Designing a minibinder against an actinomycete UspA domain

The target is a UspA domain-containing protein from Actinomycetes, possibly just one domain of it: MIVVGVDGSNHSKEALRWAVAQAKAIGGRVHAVMSWDWNTNPFAVGPTSQEDLVGVEEAARLKLADTVAEAVGTSPGVPVFRRVEKGAPAKVLVEASREAELTVVGTRGYGGFRGALLGSVSQQVVQYARSTVVVVRDENED

We start from this 80-residue minibinder: QELRFRRKLVPVPLRLPGTNTTLYVYPNPNEPSFEKFLKSLRAFYRKKGFSDKEIDELVQKIAKEFKKRYKKAKEEEEEQ

Predicted starting complex, target first:
């Protein structure tokens, strides 16, 4: 089973494409994992309601579904399970890696710092994941 | 702290033939042979139509580079 960190960025879509191609070659399956957190807006005022949390999770589910469809289509030829998990992205991916043969991430997530090879999430996954980690870079995205 | 983080894990870059994609592979520290990853990589190239000879040469080159980098990282750790 191959775990892929997905945040909707082009880097994460490249990672997902490679992971699906690898799973097809070995007859495996892919878990596309996106994290969400109830405190996603630091400027929010007032109490966070249960309906607000459901909305944040549902938005993540929709974004993950759209990202998977955009990256590998609706019939990728192997099972692609979509997983949304509450928590910090690196922590979610490190926990998921315990079940994985490979953990796959892009070089950077949303906006990543120019000049850095790896974004902060990818660096933490590389350091702490319990499986082999593959970082996927598309050289055309320079 | 940042320099220590970068020094602990030295990846092996692997450019996928016929693409502009590069993989940076960080092996499981409990699996220095990388056999599971190399087996899956052989299957990937076979599906892409590479001959057994081409796959063997590529995978041996990658395996040699993994062992070289792992050995160097271990030596640096022991010097400290």
């Amino acid at each position: 089973m191959i775990v892929v960190g997905v945040d909707g960025s082009n880097h994460s879509k490249e990672a997902l494409r490679w992971a699906v191609a690898q799973a097809k070659a070995i007859g495996g399956r892919v878990h596309a994992v996106m994290s969400w957190d109830w405190n996603t807006n630091p400027f929010a005022v007032g109490p966070t309601s249960q309906e607000d949390l459901v909305g944040v999770e549902e938005a993540a589910r929709l974004k993950l579904a759209d990202t998977v469809a955009e990256a590998v289509g609706t019939s990728p030829g192997v099972p692609v399970f979509r997983r949304v998990e509450k928590g910090a992205p690196a922590k979610v991916l490190v926990e998921a890696s315990r079940e994985a043969e490979l953990t796959v991430v892009g070089t950077r997530g949303y906006g990543g710092f120019r000049g850095a090879l790896l974004g902060s999430v990818s660096q933490q996954v590389v350091q702490y994941a319990r499986s082999t980690v593959v970082v996927v870079r598309d050289e055309n995205e320079d | 702290q940042e320099l220590r983080f970068r020094r602990k894990l030295v990846p092996v870059p692997l450019r996928l033939p016929g693409t502009n994609t590069t993989l940076y592979v960080y092996p499981n520290p409990n699996e220095p042979s990388f056999e599971k990853f190399l087996k899956s990589l052989r299957a990937f190239y076979r599906k892409k139509g590479f001959s057994d000879k081409e796959i063997d040469e590529l995978v041996q080159k990658i395996a040699k580079e993994f062992k070289k980098r792992y050995k160097k990282a271990k030596e640096e750790e022991e010097e400290q």

All the structures we discuss are computed, and every change in binding is a computational prediction, not a measurement.

At the site, the binder's second strand pairs with a target strand, Tyr26, Tyr24 and Thr22 making backbone hydrogen bonds to target Val133, Val135 and Arg137. Binder Leu23 rests against target Trp18, Val134 and Val136. The binder's first helix lies along the target helix that carries Ala21, Gln22, Ala25 and Ile26.

We begin with Leu9Glu, at a binder loop position with no steady target contact. It is expected to make little difference, so the starting sequence remains the working design. The glutamate finds no partner either, which probably explains why the charge is tolerated.

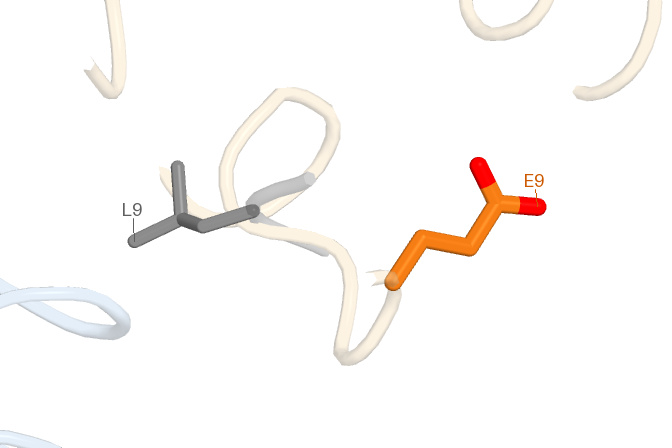
Leu9Glu, with the old binder laid onto the new pose and no target residue near enough to draw; close-ups show old side chains in gray, new ones in orange and target residues in blue. Each close-up shows one of several predicted models, with close polar atoms joined by dashes; some don't hold up in repeat predictions, and the text doesn't count them.

Next is Ser40Met/Lys47Tyr, in the binder's first helix. Ser40 hydrogen-bonds to target Gln22 and touches Ile26, while Lys47 only grazes Lys24 and Ala25. The pair is expected to help, and we keep it. Met40 gives up the side-chain hydrogen bond, retains the backbone one, and lies against target Ile26 and Leu102. Tyr47 settles onto Lys24 and Ala25. Both plausibly cover more nonpolar surface, though we cannot divide the credit.

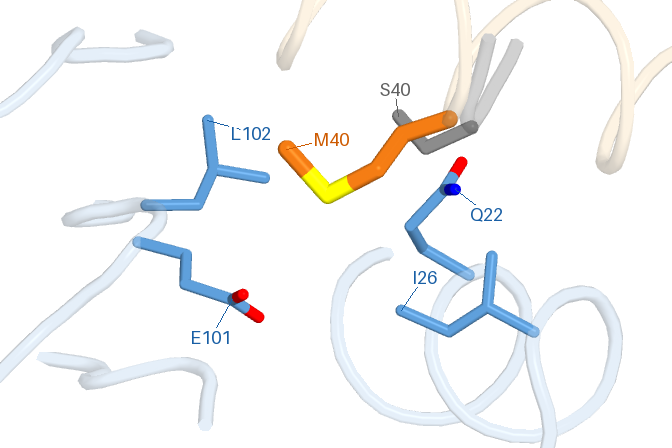
Ser40Met, with target Gln22, Ile26, Glu101 and Leu102.

Gln1Phe/Glu2Asp/Leu3Tyr changes the binder's N-terminus. Gln1 has no steady partner, Glu2 brushes target Arg130, and Leu3 leans on Tyr128. This mutant is expected to help and becomes the working design. Phe1 now rests on Arg130, Tyr3 spans Gln127 and Tyr128, and Asp2 has no steady contact. The broad aromatic rings may give this loop a better hold, but the edits are not tested separately.

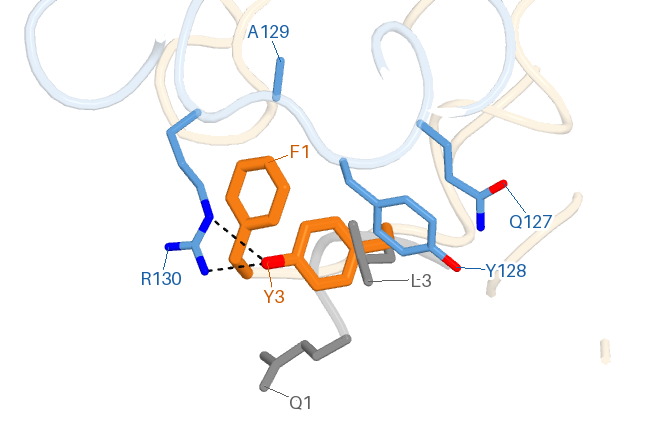
Leu3Tyr and Gln1Phe, with target Gln127, Tyr128, Ala129 and Arg130.

Leu16Met replaces a binder loop residue that sits against target Trp18. The edit is expected to hurt, so leucine stays. Methionine makes only glancing contact with the tryptophan. Perhaps a long, flexible side chain suits this loop less well than a branched one.

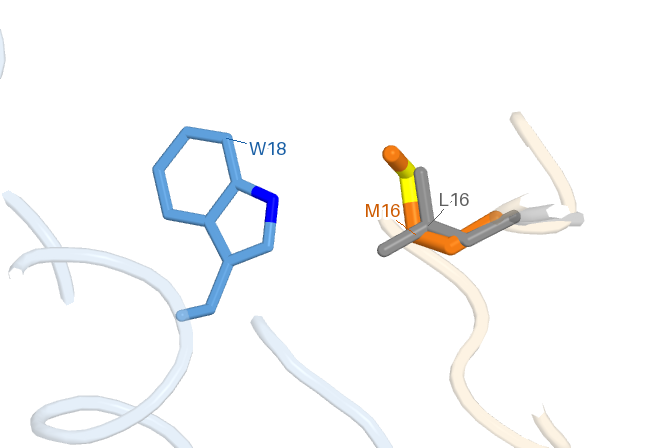
Leu16Met beside target Trp18.

Just past the binder's pairing strand comes Pro27Met, where the proline hardly reaches target Thr132. We expect this edit to help, and it joins the working design. Met27 lies against Thr132, and the N-terminus shifts: binder Phe1 gains target Ala90, Lys91 and Val94, while Tyr3 leaves Gln127 and Arg6 loses hydrogen bonds to the target backbone. The benefit could come from local packing, a freer backbone or the phenylalanine's new seat.

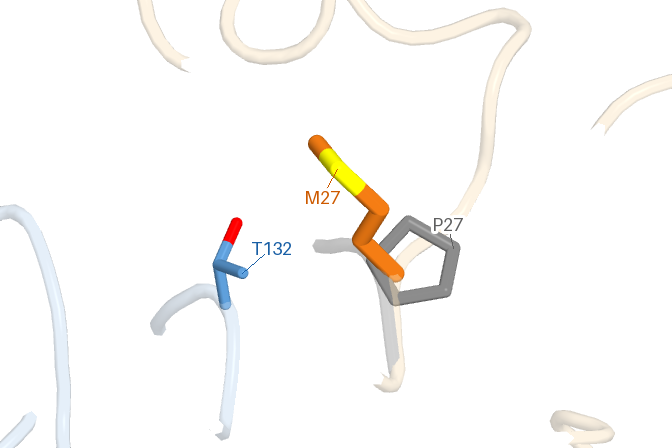
Pro27Met beside target Thr132.

Asn30Ser alters a binder loop residue with no steady target contact. It is expected to hurt badly and is dropped. Serine has no partner either, yet binder Phe1 loses target Lys91, Arg6 loses Gln127, and Arg7 loses its hydrogen bond to the Ala129 backbone. Local contacts do not explain this; the asparagine may support the binder's own shape.

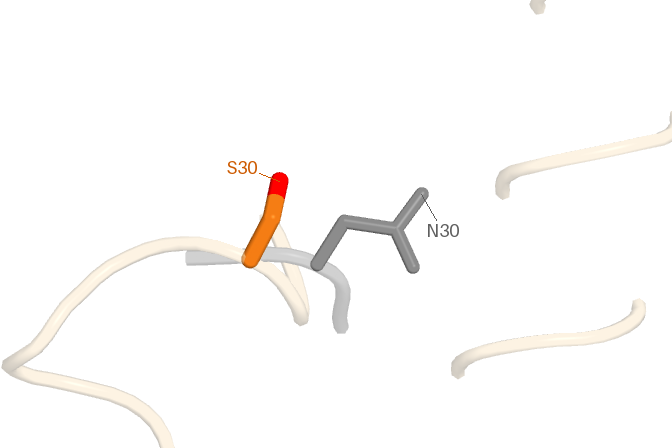
Asn30Ser, with no target residue close enough to draw.

Now take Leu23Met/Phe37Met. On the binder's strand, Leu23 contacts target Trp18, Val134 and Val136, and in its helix, Phe37 contacts Leu102. Together the edits are expected to hurt greatly, and we keep neither. Met23 holds only Val134, Met37 has no steady contact, and binder Tyr26 loses its backbone pairing with Val133. A new salt bridge from binder Arg15 to target Glu139 does not compensate. Shape seems to matter here as well as hydrophobicity.

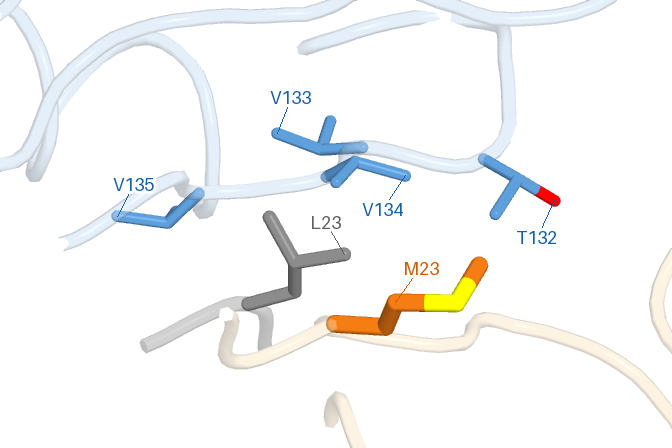
Leu23Met, with the old binder laid onto the new pose, and target Thr132, Val133, Val134 and Val135.

Phe5Pro edits the binder's N-terminal loop, where the phenylalanine skims target Gln127 and Tyr128. This is expected to hurt severely, so Phe5 remains. Proline actually sits more closely on both residues, and binder Tyr3 gains Val94 and a hydrogen bond to Glu95. But Phe1 loses Val94, and Arg6 trades its packing on Gln127 and Tyr128 for a backbone bond to Gln127. Proline's constrained backbone may pull the loop into a poorer arrangement.

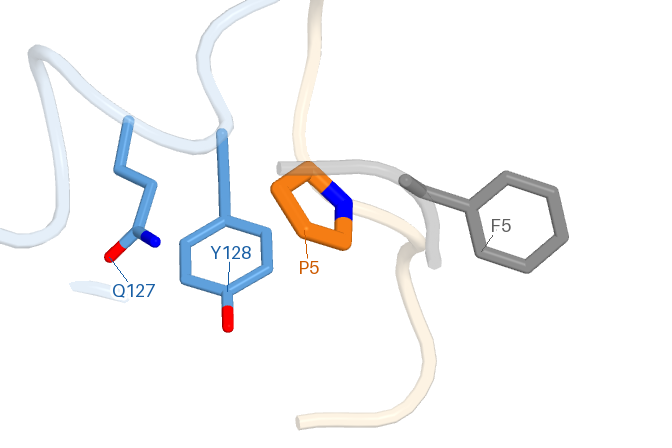
Phe5Pro, with target Gln127 and Tyr128.

Back on the binder's strand, Val25Ala shortens a side chain that rests on target Val134. We expect it to hurt a great deal, and the valine stays. Alanine merely brushes Val133. Binder Phe37 shifts from Leu102 to Val134, and Met40 loses Ile26. Valine favors strands and fills more space, so it probably supports both the strand and the helix packing nearby.

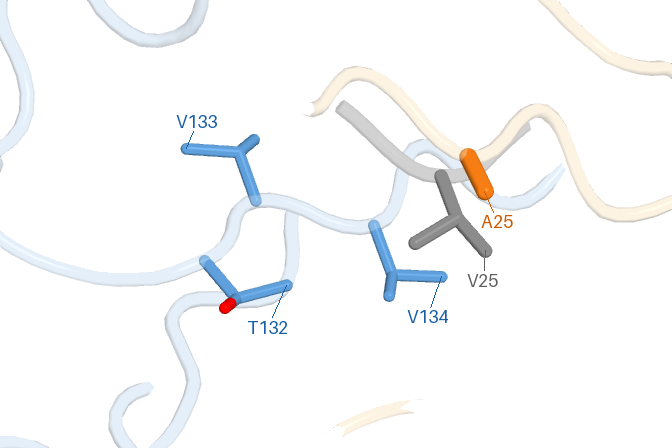
Val25Ala, with target Thr132, Val133 and Val134.

Met40Arg/Phe44Leu/Lys71Arg involves both binder helices. Met40 lies against target Ile26 and Leu102, Phe44 against Trp18, Ala21 and Gln22, and Lys71 has no steady contact. The mutant is expected to hurt substantially and is set aside. Arg40 forms a salt bridge with Glu101 but leaves Leu102, which Phe37 also loses. Leu44 gains Ala25 but loses Trp18, and Arg71 stays clear of the target. The salt bridge apparently cannot repay the lost nonpolar packing, though no single edit can be blamed.

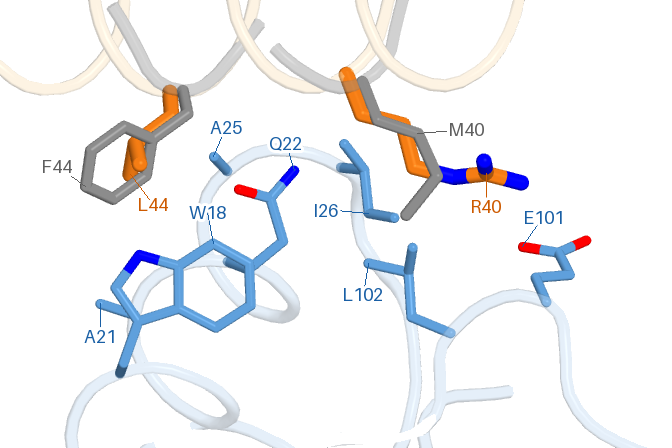
Met40Arg and Phe44Leu, with target Trp18, Ala21, Gln22, Ala25, Ile26, Glu101 and Leu102.

Consider Phe1His/Asp52Glu/Gln60Lys. Binder Phe1 by now nestles among target Ala90, Lys91, Val94, Gln124 and Tyr128, while the other two, in the second helix, have no steady partners. This combination is expected to hurt heavily, and we discard it. None of the new residues holds the target, and binder Arg7 loses hydrogen bonds to Val126 and Gln127. The smaller, more polar histidine is the likeliest cause, although it is not tested alone.

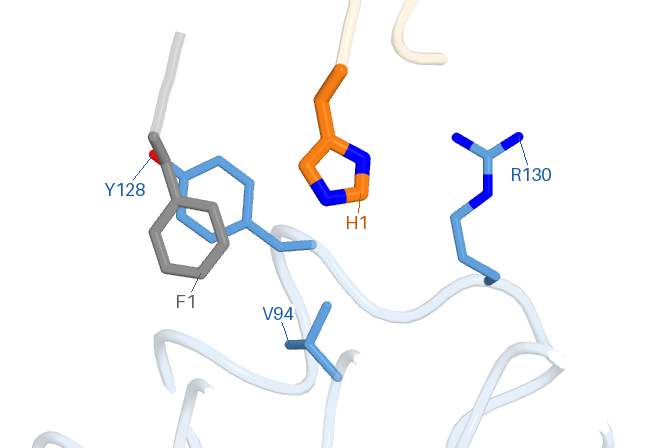
Phe1His, with the old binder laid onto the new pose, and target Val94, Tyr128 and Arg130.

In Asp2Asn/Tyr47Met, the binder's aspartate grazes target Tyr128 and its tyrosine covers Lys24 and Ala25. The pair is expected to hurt badly, leaving the working design as it is. Met47 keeps the same partners, and Asn2 brushes Arg130. Binder Phe1 loses Gln124, and Arg7 again loses its bonds to Val126 and Gln127. Either the lost charge or the lost ring could matter; contacts at the edited positions say little.

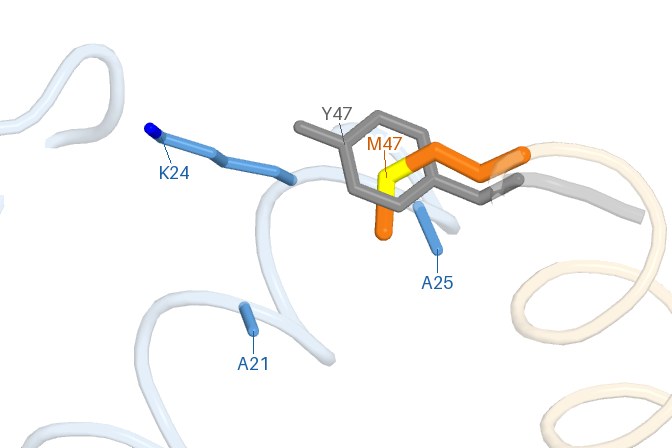
Tyr47Met, with target Ala21, Lys24 and Ala25.

Asp2Thr/Tyr26Gln changes that same aspartate along with a binder strand residue that lies on target Val126 and Val135 and pairs with Val133. It is expected to hurt greatly and is not kept. The complex cannot be modelled with confidence, so we cannot describe new contacts. Replacing a ring with a polar side chain over two valines is a plausible cause, but position 2 may contribute.

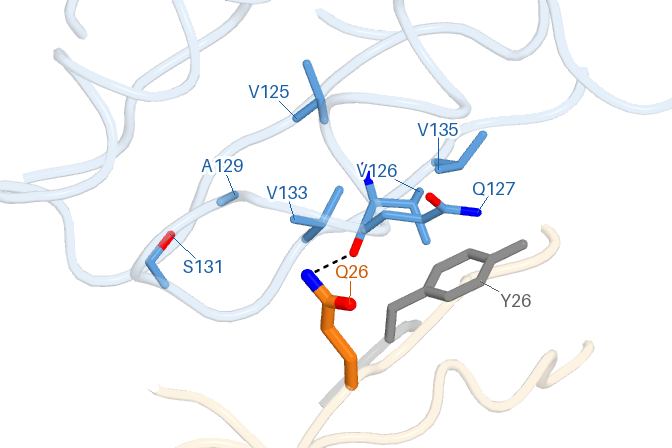
Tyr26Gln, with target Val125, Val126, Gln127, Ala129, Ser131, Val133 and Val135.

Arg6Val/Met27Arg takes us to two binder loops. Arg6 lies along target Gln127 and Tyr128, and Met27 against Thr132. We expect the mutant to hurt severely, so both residues stay. Arg27 keeps Thr132 and adds a hydrogen bond to it, but Val6 reaches only Tyr128. Binder Arg7 loses its hold on Gln127, and Phe1 loses Ala90. A loosened N-terminal loop may outweigh the new bond.

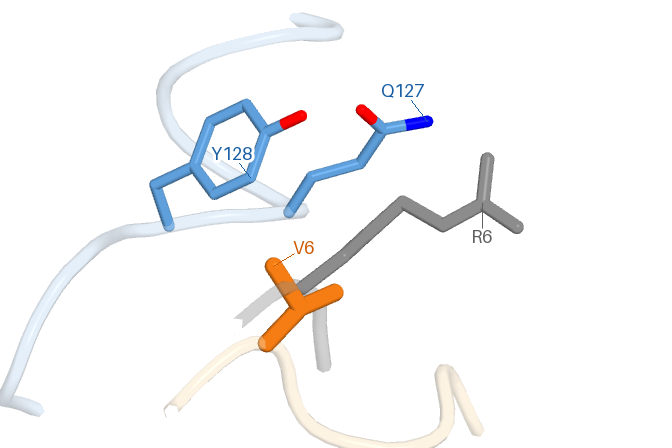
Arg6Val, with target Gln127 and Tyr128.

With Leu16Val we return to the binder loop by target Trp18, which the leucine now touches only lightly. The edit is expected to help, and valine enters the working design. Its contact with Trp18 is just as light, so contacts do not explain the gain. Taken with the methionine result, it suggests that this loop prefers a compact, branched side chain.

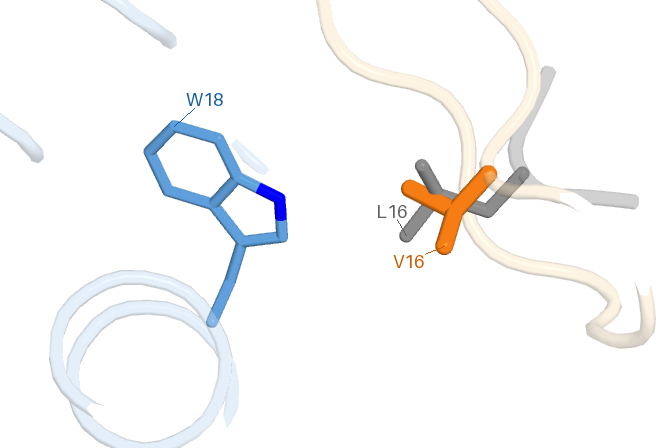
Leu16Val beside target Trp18.

Phe1Tyr/Arg7Met/Leu23Ile changes three well-connected binder residues. Phe1 occupies its patch around target Val94 and Tyr128, and Leu23 contacts Trp18, Val134 and Val136. Arg7 hydrogen-bonds to the backbone of Val126, Gln127, Ala129 and Ser131. These edits are expected to hurt a great deal, and we leave them out. Tyr1 keeps only Tyr128, Ile23 loses Val136, and Met7 simply rests on Gln127, its side chain unable to donate hydrogen bonds. Any of these losses could contribute.

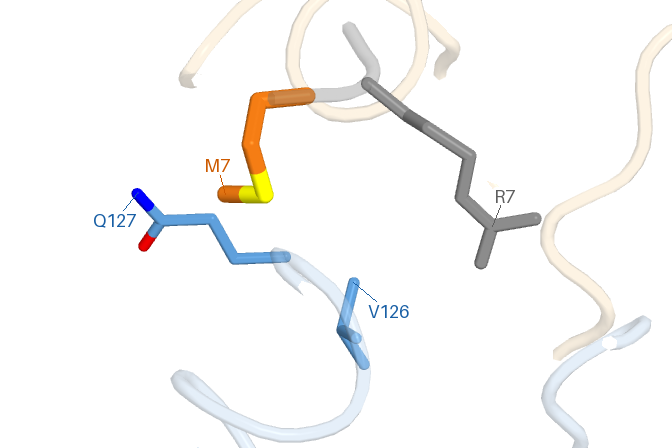
Arg7Met, with the old binder laid onto the new pose, and target Val126 and Gln127.

The best design overall therefore carries Gln1Phe/Glu2Asp/Leu3Tyr/Leu16Val/Pro27Met/Ser40Met/Lys47Tyr. It is predicted to bind far better than the start, with a confidently modelled interface.

Here is its sequence: FDYRFRRKLVPVPLRVPGTNTTLYVYMNPNEPSFEKFLKMLRAFYRYKGFSDKEIDELVQKIAKEFKKRYKKAKEEEEEQ

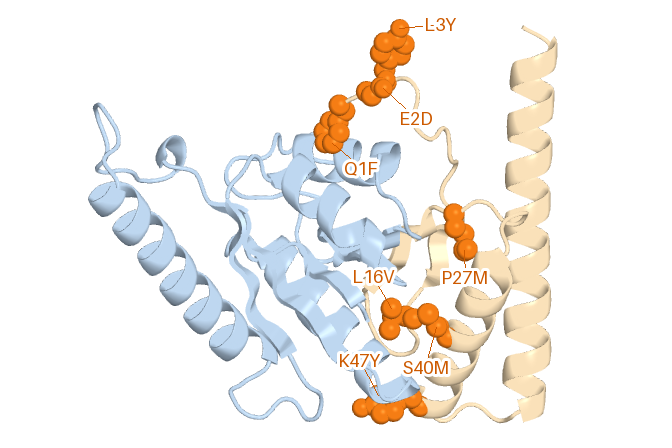
The whole final complex, with the target in pale blue, the binder in pale orange and side chains that differ from the start as orange spheres.

So what does this target want? The predictions favor a binder strand paired with target Val133 through Arg137, with Leu23, Val25 and Tyr26 supplying well-fitted, largely nonpolar side chains and Met27 resting on Thr132. On the binder's helix, they favor bulky hydrophobic or aromatic residues: Phe37 and Met40 by target Leu102, Phe44 by Trp18 and Ala21, and Tyr47 over Lys24 and Ala25. At the N-terminus, they favor Phe1 between target Val94 and Tyr128, the long Arg6 along Gln127 and Tyr128, and Arg7 donating hydrogen bonds to the target backbone. Several of these preferences rest on combined edits and are less certain individually.

The predictions also favor compact valine over methionine at binder position 16, and argue against proline at 5, alanine at 25 and serine at 30, even though Asn30 has no steady target contact. Above all, they advise against giving up fitted nonpolar packing for an isolated salt bridge or hydrogen bond.